The target is a DUF559 domain-containing protein from bacteria.

Target sequence: MKEVDKSTLRQRAKQLRQQSTDAEKHLWYYLRAKRLGYKFKRQVPIGTYIVDFVCLEKRLIIELDGGQHLESKKYDIARTTWLNAHGFKVLRFWNHDVLQQTTSVLEVIMQGLTEPNIENKCGIS

Starting nanobody, numbered sequentially along its chain: QLQLVESGGGLVQAGGSLRLSCTASGSTYTMGWFRQGPGKEREFVAYIYISSGSTYYADSVKGRFTISRDNAKNTLYLQMNSLKSEDTAVYYCAASYWSGGNYQRVWGKGTRVTVSS

A model of the two together, with the target as the first chain:
Amino acid sequence: MKEVDKSTLRQRAKQLRQQSTDAEKHLWYYLRAKRLGYKFKRQVPIGTYIVDFVCLEKRLIIELDGGQHLESKKYDIARTTWLNAHGFKVLRFWNHDVLQQTTSVLEVIMQGLTEPNIENKCGIS
Amino acid sequence: QLQLVESGGGLVQAGGSLRLSCTASGSTYTMGWFRQGPGKEREFVAYIYISSGSTYYADSVKGRFTISRDNAKNTLYLQMNSLKSEDTAVYYCAASYWSGGNYQRVWGKGTRVTVSS
């Protein structure tokens, strides 16, 4: 059985980190200068957390990640619960969506900015 | 809490086919598949956007994998054809959905696919 090449694993980890940086830069292009009609800031401390993007006027937080955070499911729940308790709503996207499905990501962001209590319709009688 | 339940994983020979299923307990905005091979990071495989029906695939699976959805059953399918040994992984159903004004993500427990050479 062939052992996994450690230099290949290191190269993939580097590629994933670069993709995260690219996704943040990519999304910022569409958020900056009130391009969606609202002011966003980057890398903002809120409580003990540093959020990727925030619109303070609408109390809307946007966070990106690379999809390698199973151990952080509990952390994500606690983080979202705390932020919700302090008046914020949180939109989380995979970096892949931001890079490859940008229009769909922007539609979700606009829904969050304009319909802050939006819910899926499943279960509505 | 939205729940995702995968099924259909198993052992298959290279060149073979396998169909994965994932059932969601409620409405979703997107559904898709990620996978994690031995010693590798989790990676994107395929998505479907529920409202539009638009699909997207990772380059490594284009032309071999097909994602589809049965809206009446709230069930996502991944048809995997021409399987290769590098497709060996735990396959995770994933979804994005609105809840309480948050746009959230959820994962299933995963289903193992082993492609023998």

All structures and binding effects here are computed estimates that experiments would have to confirm.

Q: With the starting nanobody as the reference, what does Y47->T do?

A: It ranks higher and becomes the reference. Binder Y47 lay against target H96 and D97, hydrogen-bonding to the latter, whereas threonine touches only H96. Binder Y49 now rests on D97 and binder S96 bonds to target W94, so the smaller residue may let its neighbors settle closer.

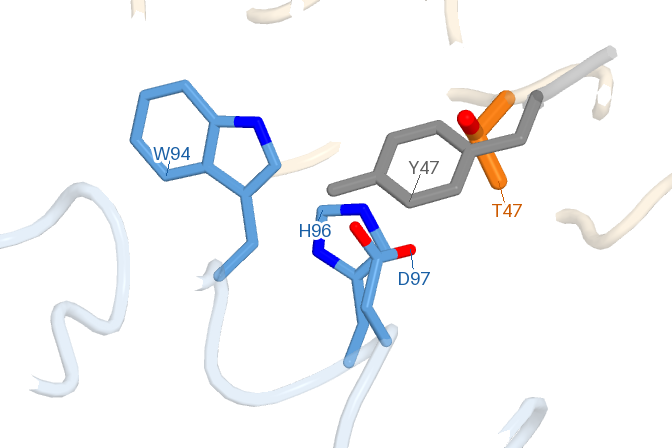
Y47->T, with the old side chain in gray, the new one in orange, and target W94, H96 and D97 in blue. Throughout, dashed lines are the polar contacts of just the one model drawn; the description keeps to bonds found in a majority of the models.

Q: How does Y29->N + T47->Y + S96->K + W98->F fare?

A: It underperforms badly in silico and is dropped. No reliable pose emerges, so the cause is unclear. In the reference, binder Y29 and W98 both cover target V108, and shrinking them may expose that hydrophobic patch.

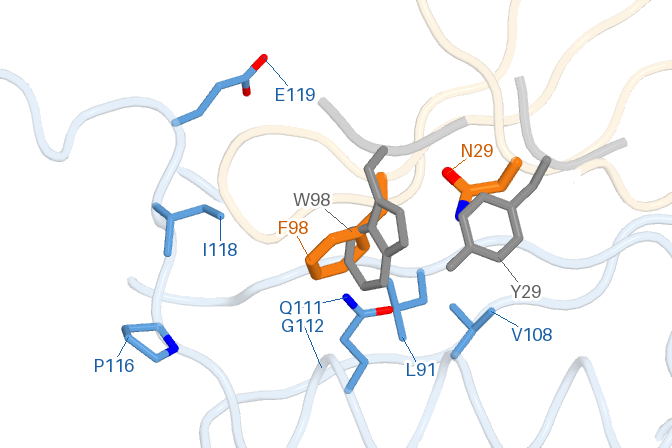
W98->F and Y29->N, with target L91, V108, Q111 and I118.

Q: What comes of T47->P + S99->F?

A: The pair is predicted to boost binding, and both edits carry forward. Proline trades threonine's contact with target H96 for a light touch on D97, while binder F99 only grazes target I118 and E119. Binder Y56 gains hydrogen bonds to H96 and D97, which may explain the improvement, though neither edit can be credited alone.

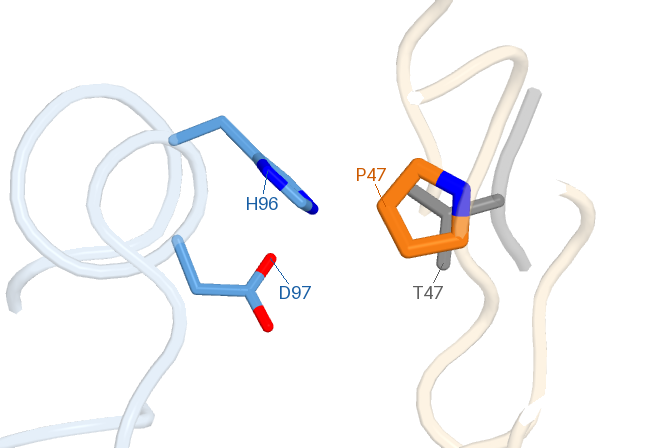
T47->P beside target H96 and D97.

Q: Where does P47->Y + I50->V + F99->A + G101->A rank?

A: It ranks lower, so the reference stands. Binder Y47 reaches target W94, while V50 and A99 make no lasting contact. Binder A101 touches target K89 and I118 but lacks glycine's backbone hydrogen bond to I118. That loss may contribute, along with lost bonds from binder S54 and Y56.

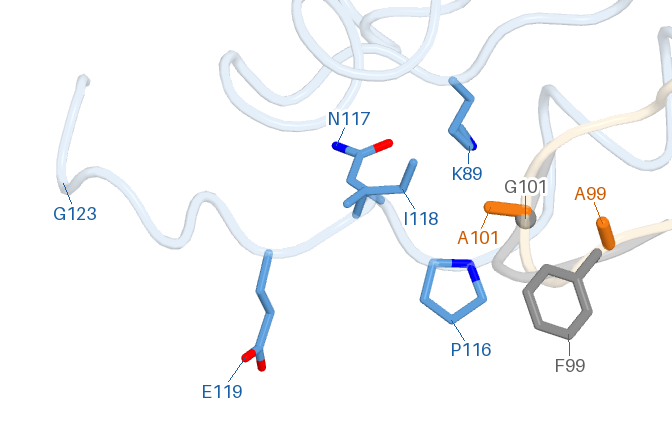
G101->A and F99->A near target K89, I118 and E119.

Q: What is the effect of W98->T + Y103->F?

A: It is computed to be strongly unfavorable, and no dependable complex is modelled. In the reference, binder W98 spreads across target L91, V108, Q111 and the stretch from I118 to N120. Threonine probably cannot cover that surface, although the loss of binder Y103's hydroxyl could also matter.

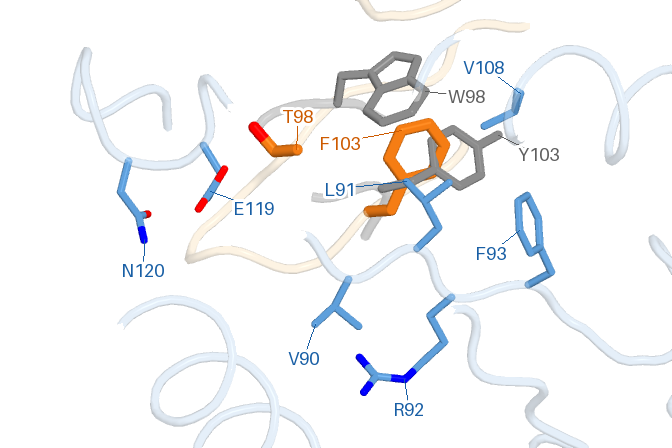
W98->T and Y103->F, with target L91, F93, V108 and N120.

Q: How does Y103->L do by itself?

A: It underperforms the reference in silico. Leucine keeps the backbone hydrogen bonds to target V90 and R92 and still lies against L91 and F93, but falls short of V108. The shorter reach, and bonds lost from binder Y56 to the target backbone, may be the cost in this background.

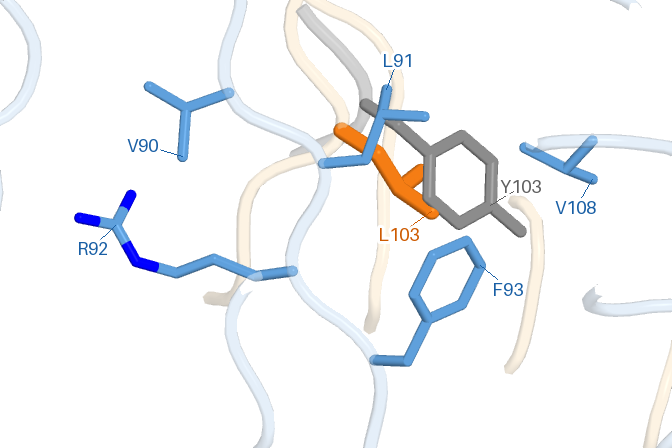
Y103->L alongside target V90 to F93 and V108.

Q: What about Y49->F + Y97->W + F99->L + N102->K?

A: This set is predicted to diminish binding sharply, and its pose is uncertain. It removes the groups through which binder Y49 hydrogen-bonds to target D97, and binder N102 to target N84 and V90. These are plausible suspects, since binder Y97 and F99 hardly met the target.

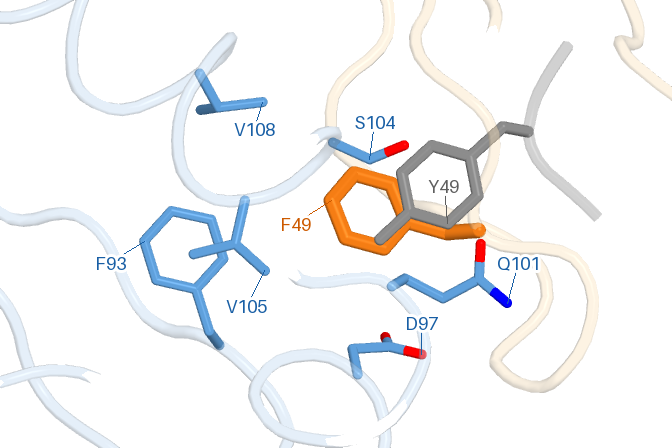
Y49->F among target D97, Q101 and S104.

Q: What happens with W98->F alone?

A: The variant ranks far lower. Phenylalanine still touches target V108, Q111 and I118, but loses L91, G112 and E119, along with the hydrogen bonds to Q111 and N120. Binder G101 also loses its backbone bond to I118. Tryptophan's larger ring seems both to fill this site and to hold the binder's loop in place.

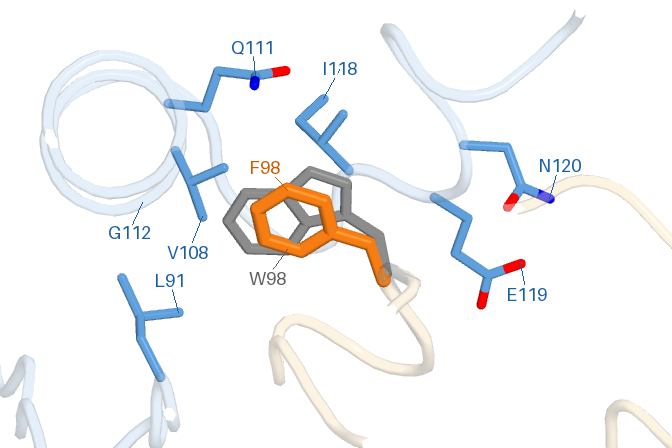
W98->F, with target L91, V108, Q111, I118 and N120.

Q: How does N102->G + Y103->R compare with the reference?

A: It underperforms by a wide margin in silico, with no trustworthy placement on the target. Glycine cannot make asparagine's side-chain bonds to target N84 and V90, and arginine would bring a charge to hydrophobic L91, F93 and V108. Either could upset the pairing with this target strand.

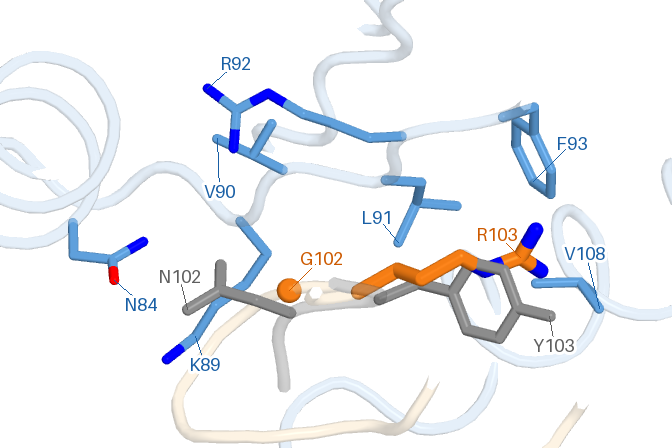
Y103->R and N102->G laid onto the reference pose, with target N84, V90, L91 and F93.

Q: What does Y49->V + S54->F + Y97->K + Y103->F bring?

A: The combination is computed to be highly unfavorable. Without a credible pose, only the old contacts offer a clue: binder Y49 and S54 hydrogen-bonded to target D97 and Q101, respectively, which their nonpolar replacements cannot do.

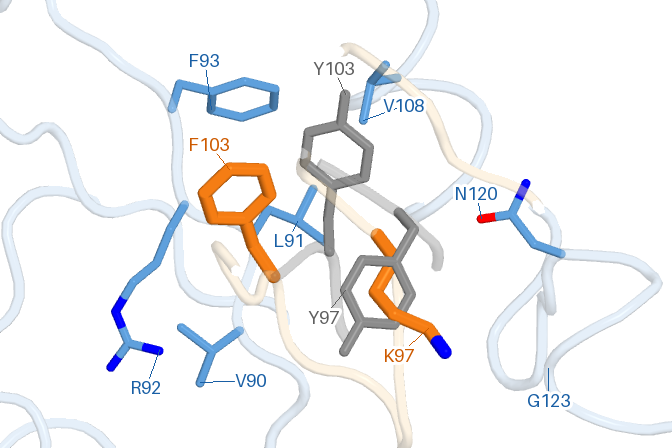
Y103->F and Y97->K overlaid on the reference pose, near target L91, F93, V108 and N120.

Q: What follows from G101->D?

A: It is predicted to diminish binding. Aspartate meets target K89, but no salt bridge appears, and the backbone bond to target I118 is lost. Binder W98 also slips off target G112, I118 and E119. Alanine lost the same bond, suggesting that this loop benefits from glycine's small size or flexibility.

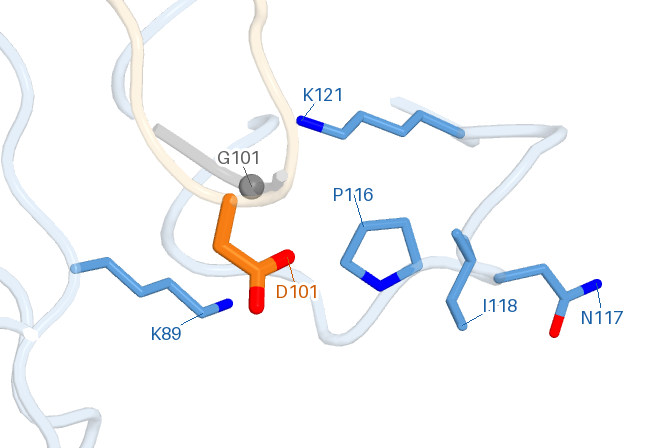
G101->D near target K89, N117 and I118.

Q: Where does S27->Y + T55->Y + F99->P + G100->S land?

A: It ranks much lower and yields no convincing pose. Binder S27, T55 and F99 only skimmed the target, whereas G100 bonded through its backbone to target K89 and E119. Adding a proline and removing a glycine may distort the loop, but this round cannot separate the edits.

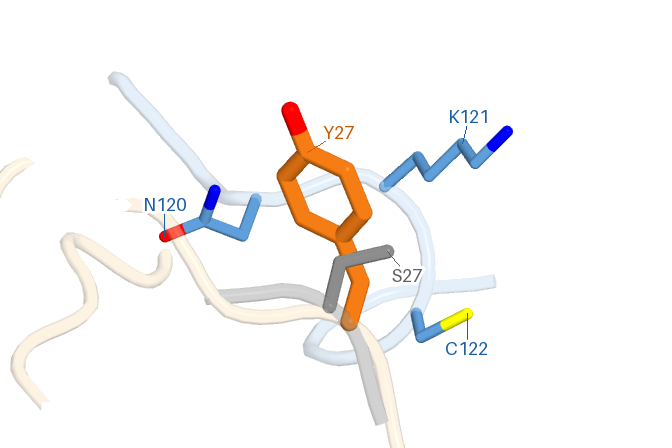
S27->Y placed on the reference pose beside target N120, K121 and C122.

Q: How does Y56->F + Y103->S perform?

A: A large drop in binding is predicted. Binder F56 still touches target H96 and Q100 but has no hydroxyl to bond with H96 and D97. Binder S103 retains only target L91, losing the backbone pairing with V90 and R92. The pose shifts, perhaps because both anchors are disturbed at once.

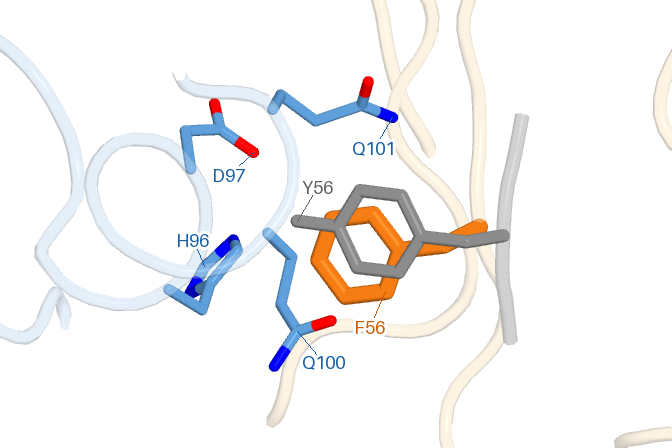
Y56->F, with target H96, D97, Q100 and Q101.

Q: What results from I50->V + Y103->L + Q104->L + R105->S?

A: It outperforms the reference in silico and replaces it. Binder R105 formed salt bridges with target D65 and D76 but sat near the like charge of R92. Serine instead hydrogen-bonds to R92 and stays against target W94, which gains a bond from binder T30. Binder L103 keeps the strand pairing but not target V108, binder L104 brushes target T80, and V50 makes no steady contact. Relief of repulsion may outweigh the lost salt bridges, though no edit is isolated.

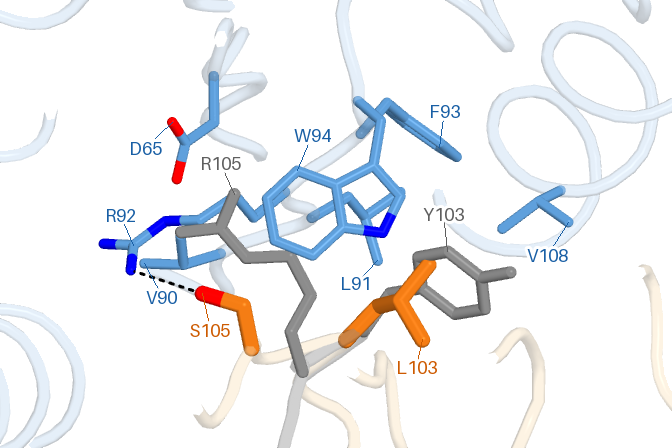
Y103->L and R105->S, with target D65, L91, R92 and W94.

Q: What does S96->M do to this reference?

A: It ranks about level and is not kept. Serine scarcely reached target W94, while methionine lies across R92, F93 and W94. Binder T30 loses its bond to W94, however, which may cancel the added packing.

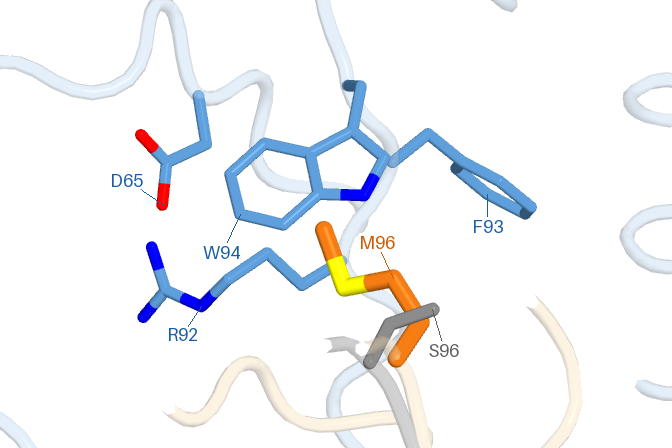
S96->M beside target R92, F93 and W94.

Q: How does the reversal L103->Y fare?

A: It is computed to be unfavorable, so leucine stays. Tyrosine regains target V108 and binder W98 recovers some contacts, but the hydrogen bonds from binder T30 to target W94 and from binder S105 to target R92 disappear. Since tyrosine ranked above leucine earlier, the preference here appears to depend on the surrounding binder residues.

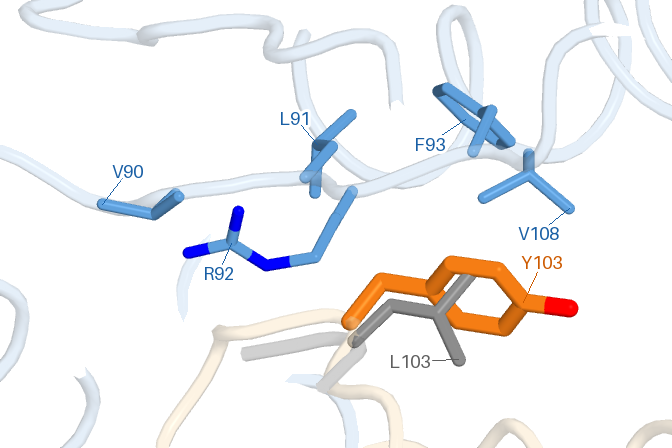
L103->Y, with target L91, R92, F93 and V108.

The best design of the series ranks far higher than the start and carries Y47->P + I50->V + S99->F + Y103->L + Q104->L + R105->S.

Final sequence: QLQLVESGGGLVQAGGSLRLSCTASGSTYTMGWFRQGPGKEREFVAPIYVSSGSTYYADSVKGRFTISRDNAKNTLYLQMNSLKSEDTAVYYCAASYWFGGNLLSVWGKGTRVTVSS

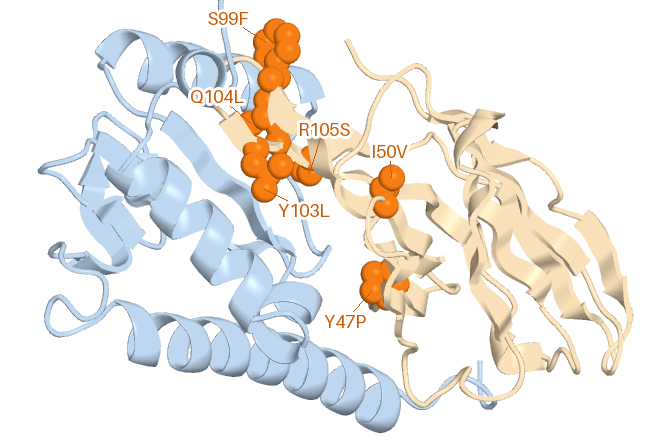
The whole final complex, with the target in pale blue, the binder in pale orange, and side chains that differ from the start as orange spheres.

The predictions favor a binder whose long loop pairs with the target strand from V90 to R92. That means a sizable hydrophobic residue at binder position 103 to cover target L91 and F93, preferably leucine in the final background. They also favor tryptophan at 98 against target L91 and V108, glycines at 100 and 101, and asparagine at 102 to bond with target N84 and V90. Of these loop positions, only 98, 101 and 103 are tested singly.

Around target H96, D97 and Q101, the higher-ranked designs have a compact residue at binder position 47 and hydroxyl groups on Y49, S54 and Y56. Near target R92 and W94, a small polar residue at binder position 105 appears to suit, though much of this evidence comes from combined edits. The predictions argue against shrinking binder W98, replacing the loop glycines, stripping those hydroxyls, or placing a charged or small polar residue at 103.